# Designing a nanobody against a DUF1659 protein

Our target is a DUF1659 domain-containing protein from Eubacteriales.

Here is its sequence: MPVTRVATGSALRLVLQTGVDEQGNPITRNKTLSNVKTSASDEDVYAVAALLAGLQDYGVNNILRIDSGALQNS

And here is our starting binder, a nanobody, numbered sequentially along its chain: QVQLVESGGGSVQAGGSLRLSCVASGDTSLIKAMGWFRQAPGKEREGVAALTMKTGFTYYADSVKGRFTVSLDNAKNTVYLQMNSLKPEDTALYYCAALLYYRDAGGELRQRVYWGQGTQVTVSA

Folding the sequences together gives this model.
């Protein structure tokens, strides 16, 4: 029987640079937005993330999409 | 350039409804997404809802999901926020924002967010 993956959720994570330490390394903070539809395109997710990042006083290092799935014997 | 004008704020009792409007003008064909944000006194500004212009993809913060609905009238370049089942904790200054992409002189893709002036929503117990 094949094992299948059923999408169960998507989240969007902004990795924001809040400062720089004494060695010049970025100090970061994550902001995670849940309840992203699993069928949403990366382009749509990125546009929403970019809008939300525009509110932050911090620079954006990364915009990540995190997808979850359940494994099933079908 | 893009200008955003919010309207529809006001005072209501808990359990009531309000509908906010945001009219975009200027280079509106460049807008990729619009959203609603709010800031209560002494709190950080937070995203409430967002919508992409081309595909109509919507996002809602957990605190408002099921109560608020964002929608778009493309013909009028207007984004709405329908707020139902309002609670005192929804009291805040609500802002409309729009994301535009453009290429700078070096050809690099850049983004810019334009903001409205905000409209006050007050929900009494």
């Amino acid at each position: 029987m094949p094992v299948t993956r059923v999408a169960t959720g998507s989240a969007l994570r902004l990795v924001l640079q809040t400062g720089v330490d004494e060695q010049g390394n970025p100090i970061t903070r994550n902001k995670t937005l849940s309840n992203v539809k699993t069928s949403a395109s990366d382009e749509d997710v990125y546009a929403v993330a970019a809008l939300l990042a525009g509110l932050q006083d911090y620079g954006v290092n990364n915009i990540l999409r995190i997808d979850s799935g359940a494994l099933q014997n079908s | 350039q893009v200008q955003l004008v919010e309207s529809g704020g006001g005072s209501v009792q808990a359990g009531g409804s309000l509908r906010l409007s945001c009219v975009a003008s200027g280079d509106t064909s460049l807008i990729k997404a619009m959203g609603w944000f709010r800031q209560a006194p002494g709190k950080e500004r937070e995203g409430v809802a967002a919508l992409t212009m081309k595909t109509g993809f919507t996002y809602y913060a957990d605190s408002v999901k099921g109560r608020f609905t964002v929608s778009l009238d493309n013909a009028k370049n207007t984004v709405y926020l329908q707020m139902n089942s309002l609670k005192p904790e929804d009291t805040a200054l609500y802002y409309c924002a729009a994301l535009l992409y453009y290429r700078d002189a070096g050809g690099e893709l850049r983004q810019r967010v334009y903001w409205g002036q905000g409209t006050q929503v007050t929900v009494s117990a």

Every structure and binding outcome we discuss is a computed prediction, not a measurement.

## Round 1: G35->N

With G35->N in CDR1, the binder is predicted to hold the target less tightly. The glycine only grazes L51 on a target helix, and with asparagine we get no reliable placement of the binder. Perhaps there is little room for a side chain here. We keep the starting design as our parent sequence, the best so far.

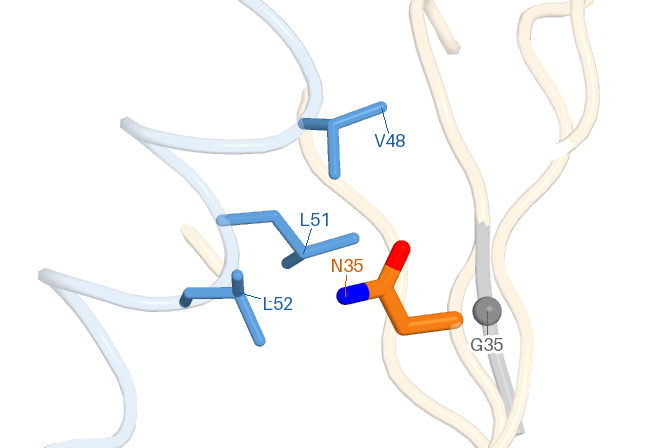
G35->N near target V48, L51 and L52, with the old residue gray, the new one orange and target residues blue. Dashes in these pictures mark polar contacts in a single prediction; the text follows the consensus of the predictions, so the two can differ.

## Round 2: F57->H

If we make F57->H in CDR2, predicted binding is comparable. Phenylalanine rests against target A40, D44 and V48. Histidine keeps A40 and trades the other two for K37, while binder Y101 loses its packing on target Y46. The exchange appears to even out, so phenylalanine stays.

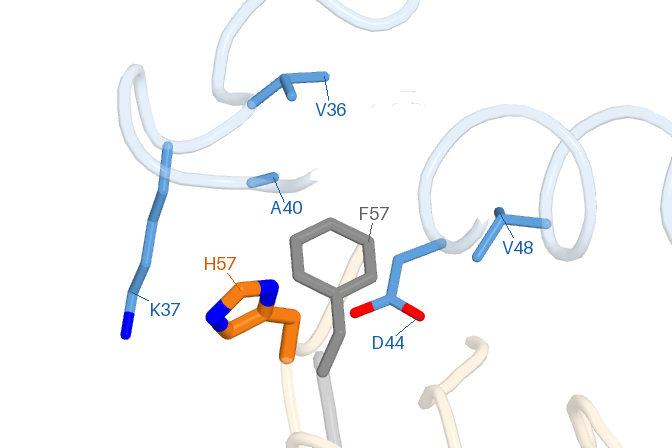
F57->H beside target K37, A40, D44 and V48.

## Round 3: F57->W

With F57->W included, we expect the binder to track the parent sequence closely. The larger ring keeps phenylalanine's partners and adds target V36 and V45, though binder Y101 again loses target Y46. Notice that touching more residues need not improve a design. We leave this mutation behind.

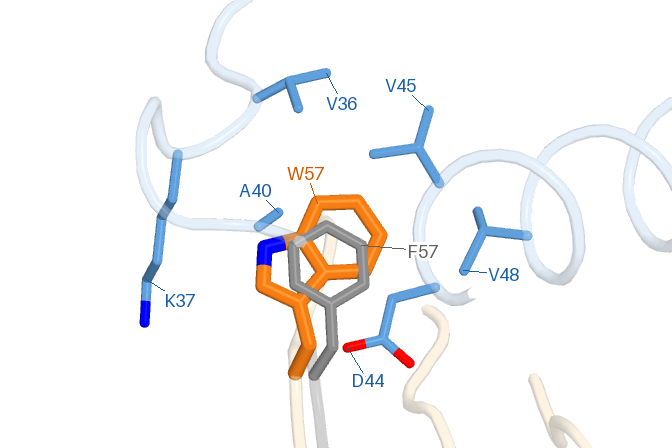
F57->W among target V36, A40, D44, V45 and V48.

## Round 4: F57->W and A98->N

With F57->W and the CDR3 mutation A98->N, the modelled binder holds on about as tightly. Tryptophan repeats its wider contacts, and asparagine, like alanine, only brushes target L51. Binder R45, A97 and V113 gain contacts with target L55, to no evident benefit. We keep neither mutation.

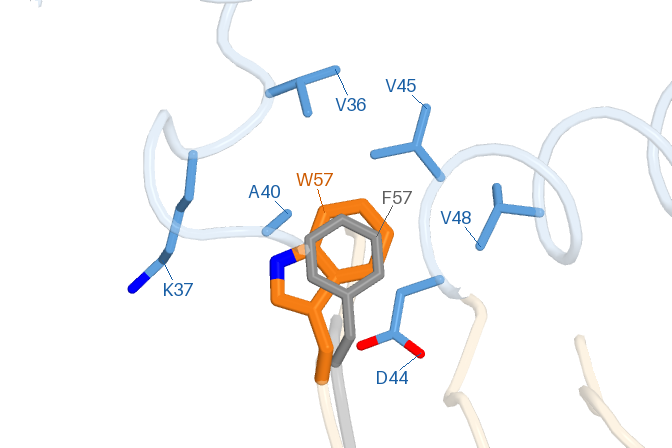
F57->W, one of the pair, near target V36, A40, D44, V45 and V48.

## Round 5: Y59->W

If we make Y59->W in CDR2, binding is predicted to be better. Tyrosine lies against L33 on a target strand and V48 on a helix. Tryptophan keeps both, reaches target L52 and hydrogen-bonds to the backbone of target S34. A broad ring with an NH donor plausibly suits this greasy patch with its polar rim.

Elsewhere, binder T52 gains a hydrogen bond to target D44, as do binder K65 and the Y60 backbone to target N35, while binder Y101 loses target Y46. This becomes our parent sequence.

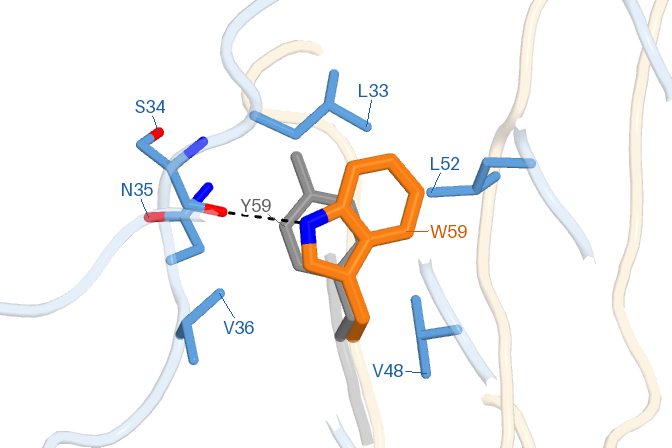
Y59->W beside target L33, S34, V48 and L52.

## Round 6: L30->G

Carrying L30->G in CDR1, the binder is expected to stay level with the parent sequence. Neither residue makes lasting contact with the target, which may explain the indifference, although binder K65 stops resting on target N35. We retain leucine.

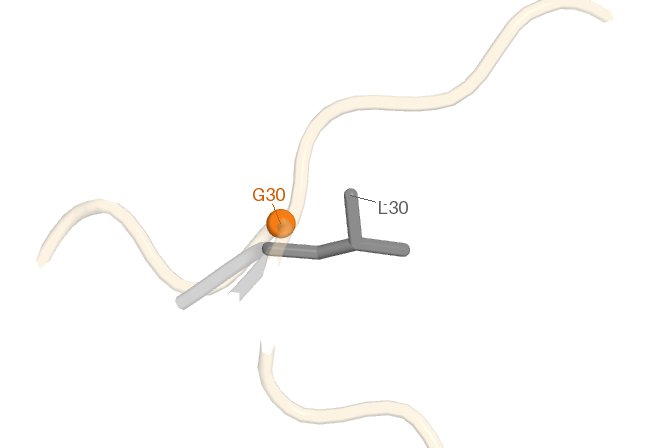
L30->G, with no target residue near enough to draw.

## Round 7: T52->Y

With T52->Y in CDR2, the computed grip is about the same. Threonine hydrogen-bonds to target D44. Tyrosine bonds to target E43 instead and lies against E43, D44 and A47. Binder K54 gains a salt bridge to target E43, but binder L99 loses target A47. The gains and losses may cancel, and threonine stays.

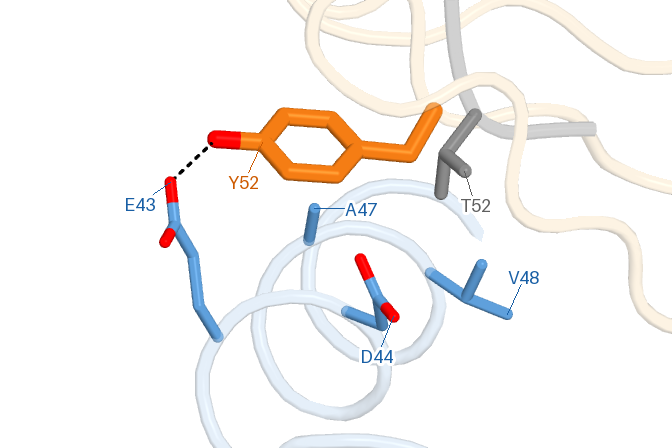
T52->Y near target E43, D44 and A47.

## Round 8: W59->K

If we make W59->K, we expect poorer binding. We give up tryptophan's contacts with target L33, S34, V48 and L52, and no dependable complex emerges. A flexible, charged chain is probably a poor substitute for a ring on this hydrophobic patch. We keep tryptophan.

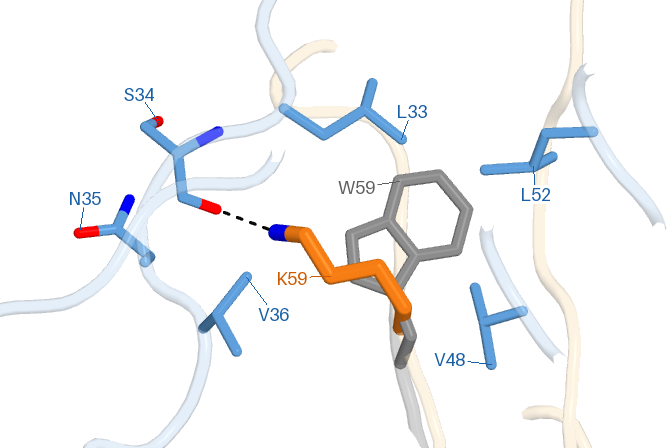
W59->K near target L33, S34, V48 and L52.

## Round 9: L99->I

With L99->I included in CDR3, the binder is predicted to keep pace with the parent sequence. Leucine covers target A47, A50 and L51, and isoleucine holds only the last two. Binder T52 also loses its hydrogen bond to target D44. A similar hydrophobic side chain seems adequate, but we stay with leucine.

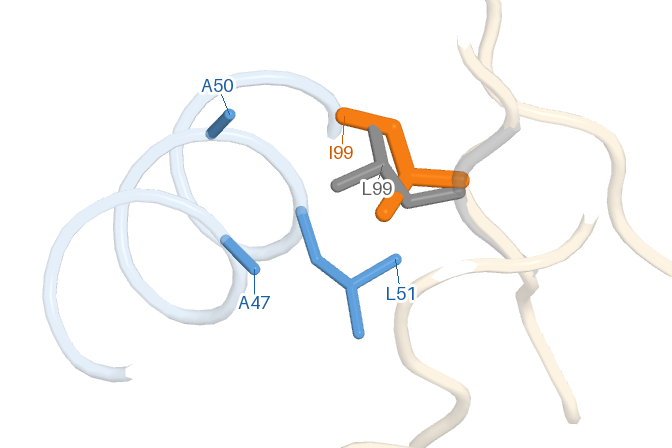
L99->I facing target A47, A50 and L51.

## Round 10: V113->E

With V113->E in CDR3, the binder appears, in prediction, to bind just as tightly. Valine leans on target L51, whereas glutamate meets target G54, and binder R45 slips off target L55. Perhaps this position is exposed enough for a charge to stay in water. The parent sequence is unchanged.

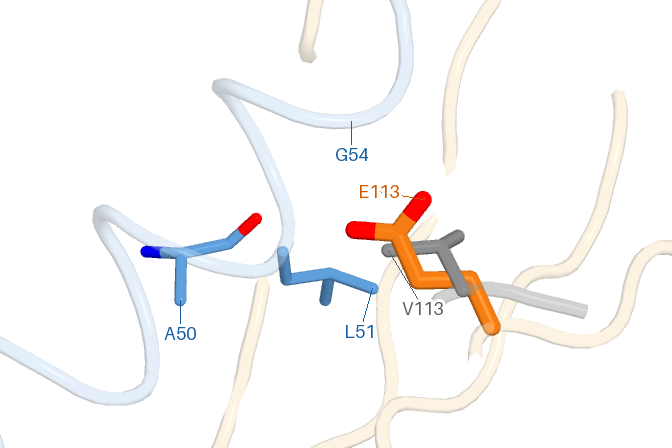
V113->E near target A50, L51 and G54.

## Round 11: W59->H

If we make W59->H, computed binding is comparable. Histidine keeps target L33 and V48 and adds V36, but gives up L52 and the hydrogen bond to S34. Recall lysine: a ring may be what matters here, with that particular bond dispensable. Why histidine matches tryptophan when tyrosine falls short, the contacts don't settle. Tryptophan stays.

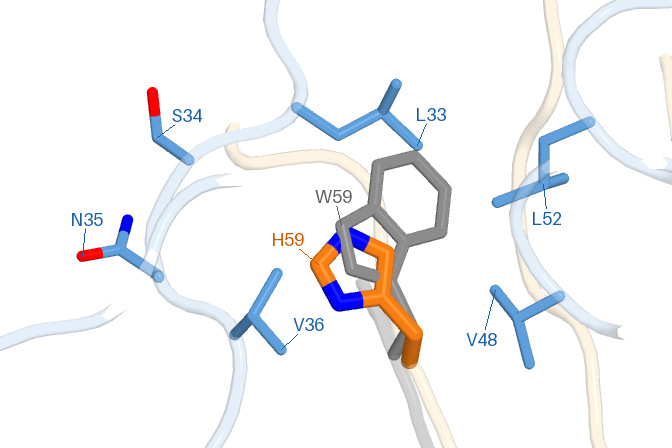
W59->H among target L33, S34, V36, V48 and L52.

## Round 12: G35->P

As long as it carries G35->P, the binder is expected to fall far behind the parent sequence. Glycine sits just within reach of target L51, and with proline we have no trustworthy complex. Both replacements tried here do harm, suggesting a need for glycine's small size or backbone freedom. We keep it.

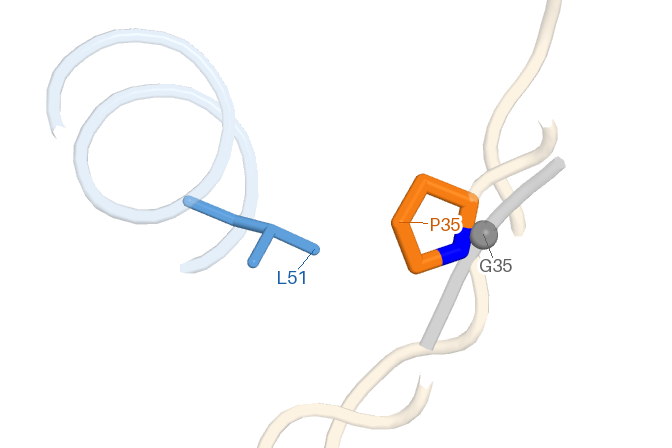
G35->P next to target L51.

## Round 13: A97->M

With A97->M in CDR3, the binder is predicted to bind far more tightly. Alanine scarcely reaches target L51, while methionine settles against both L51 and L55. Its long, flexible, nonpolar chain probably fills space that alanine leaves empty.

Around it, binder R45 gains a hydrogen bond to the target's L55 backbone and a salt bridge to target D57, although binder F37 loses target L51 and L52. We adopt this as the parent sequence.

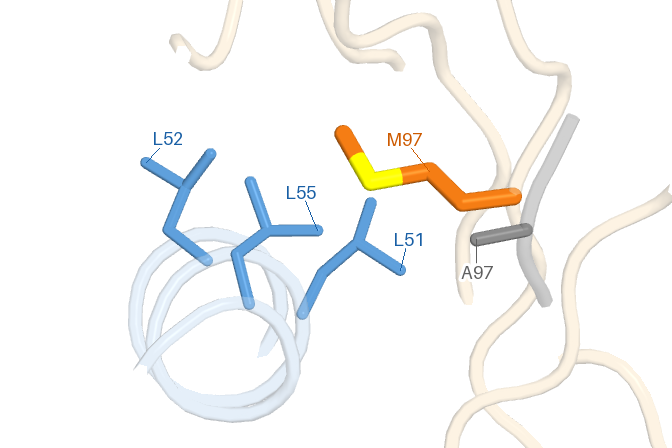
A97->M facing target L51, L52 and L55.

## Round 14: A33->P and F57->W

If we combine A33->P in CDR1 with F57->W, predicted binding is far poorer. Proline presses on target A47 and L51, which alanine only skims, and tryptophan again adds target V36 and V45. But binder R45 loses both new polar links, and binder T52 its bond to target D44. Since tryptophan is neutral on an earlier parent, we suspect proline, without having isolated it. We discard both.

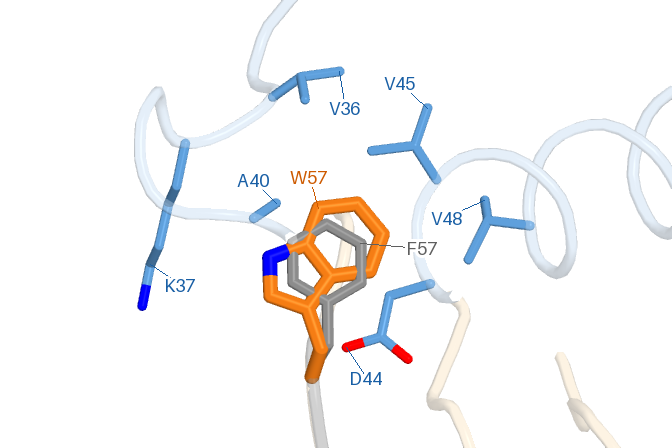
F57->W, one of the pair, beside target V36, A40, D44, V45 and V48.

## Round 15: M34->R and L99->R

With M34->R and L99->R included, we expect the binder to underperform the parent sequence by a wide margin. Position 34, in CDR1, still only grazes target L51. Binder R99 hydrogen-bonds to the target's A50 backbone but loses A47. Meanwhile binder M97 comes off target L55, and binder R45 loses its polar links. Bulky charges may unsettle this hydrophobic surface, though we cannot apportion the blame. Neither is kept.

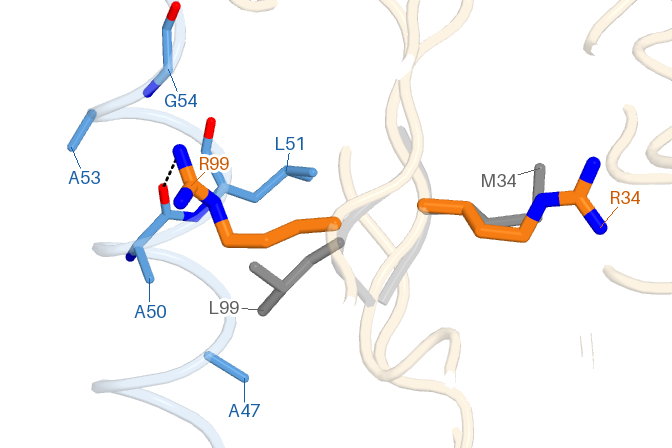
L99->R and M34->R near target A47, A50, L51 and G54.

## Round 16: F57->Y and Y101->V

With F57->Y and the CDR3 mutation Y101->V, the modelled binder holds the target more tightly. Tyrosine 57 preserves the contacts with target A40, D44 and V48, and adds packing and a backbone hydrogen bond at target K37. Valine 101 gives up a faint touch on target Y46. The new hydroxyl is a tempting explanation, but the mutations arrive together, so neither gets sole credit. Both enter the parent sequence.

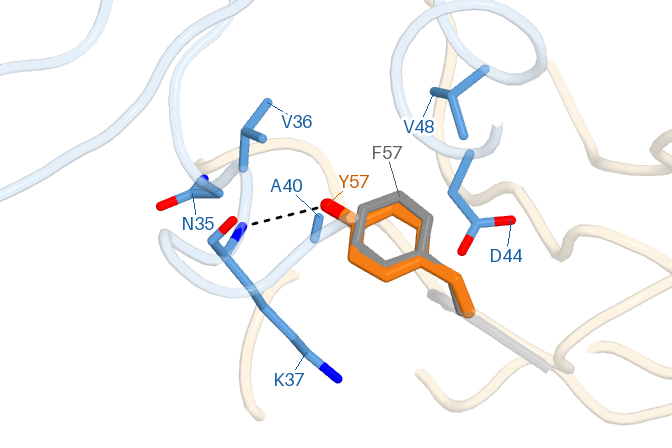
F57->Y beside target K37, A40, D44 and V48.

## Round 17: W59->Y and M97->A

If we make W59->Y and M97->A, restoring two starting residues, binding is predicted to be far poorer. Tyrosine keeps tryptophan's packing partners but lacks the bond to target S34. Alanine loses target L55 and hardly meets L51. Binder F37 regains target L51 and L52, apparently without making up the difference. We keep the parent sequence.

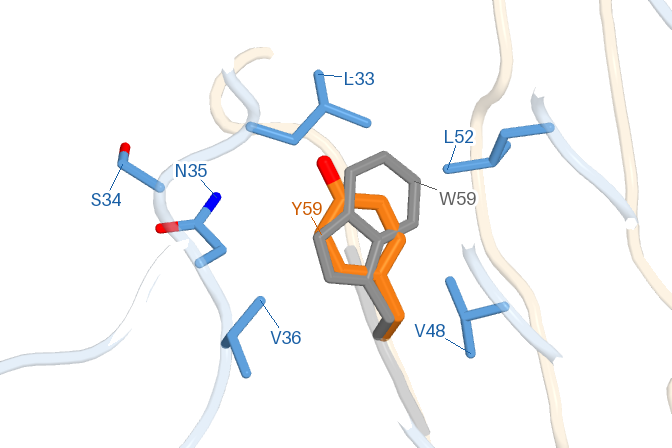
W59->Y, one of the pair, near target L33, S34, V48 and L52.

## Round 18: W59->Y and V101->R

Carrying W59->Y and V101->R, the binder is expected to trail the parent sequence. Tyrosine again forfeits the bond to target S34, and arginine merely brushes target Y46 and A47, where valine has no stable contact. The drop fits round 5's preference for tryptophan, though arginine may contribute. We take neither forward.

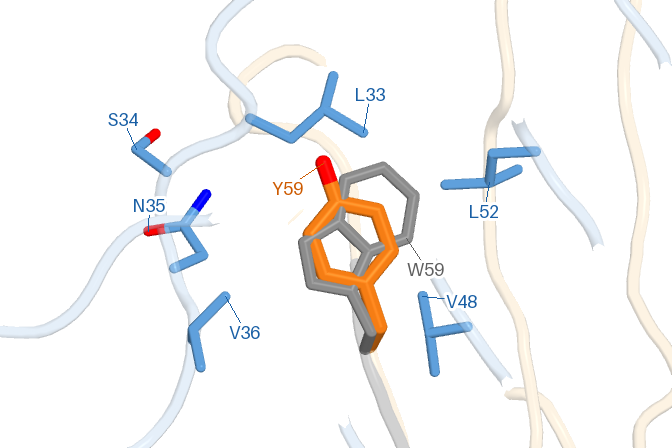
W59->Y beside target L33, S34, N35, V48 and L52.

## Round 19: M34->E

With M34->E, predicted binding is about as tight as before. Methionine and glutamate alike only skim target L51, so this side chain seems to contribute little to the interface. Methionine stays.

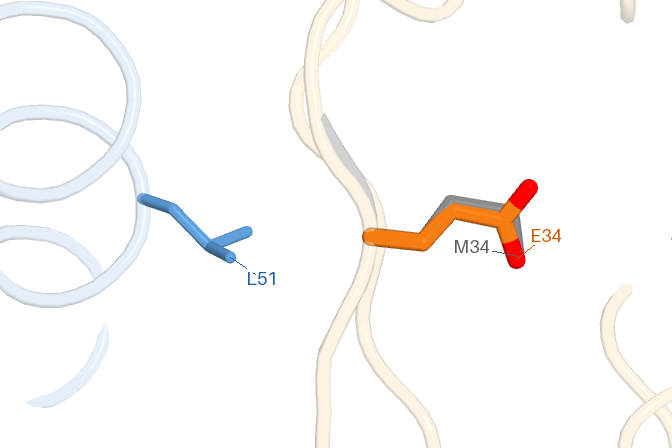
M34->E near target L51.

## The final design and what this target wants

Our best design is the one from round 16, carrying F57->Y, Y59->W, A97->M and Y101->V. It is predicted to bind far better than the start, with a confidently modelled interface.

Here is its sequence: QVQLVESGGGSVQAGGSLRLSCVASGDTSLIKAMGWFRQAPGKEREGVAALTMKTGYTWYADSVKGRFTVSLDNAKNTVYLQMNSLKPEDTALYYCMALLVYRDAGGELRQRVYWGQGTQVTVSA

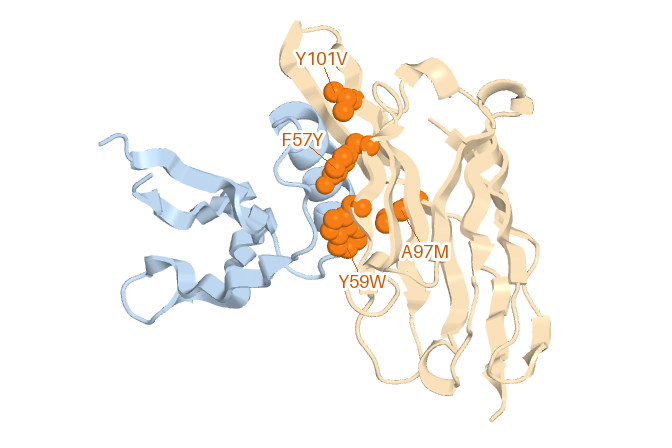
The final complex, with the target pale blue, the binder pale orange and side chains that differ from the start as orange spheres.

So what do the predictions favor? First, nonpolar cover for the target's helical surface. Methionine at binder position 97, against target L51 and L55, brings the largest gain. Binder L99 and V113 lie alongside it, and framework F37, R45 and W115 gather on target L55, with R45 also pairing with target D57.

Second, they favor CDR2 rings that can both pack and hydrogen-bond to the target's loop backbone: tryptophan at 59, where histidine is comparable, and tyrosine at 57, tested only together with valine at 101. Binder T52, K54 and T55 supply polar partners for the target's acidic E43 and D44.

Finally, they favor keeping glycine at binder position 35 and avoiding lysine at 59. They also caution against proline at 33 and arginines at 34 and 99, though we see those only in paired mutations.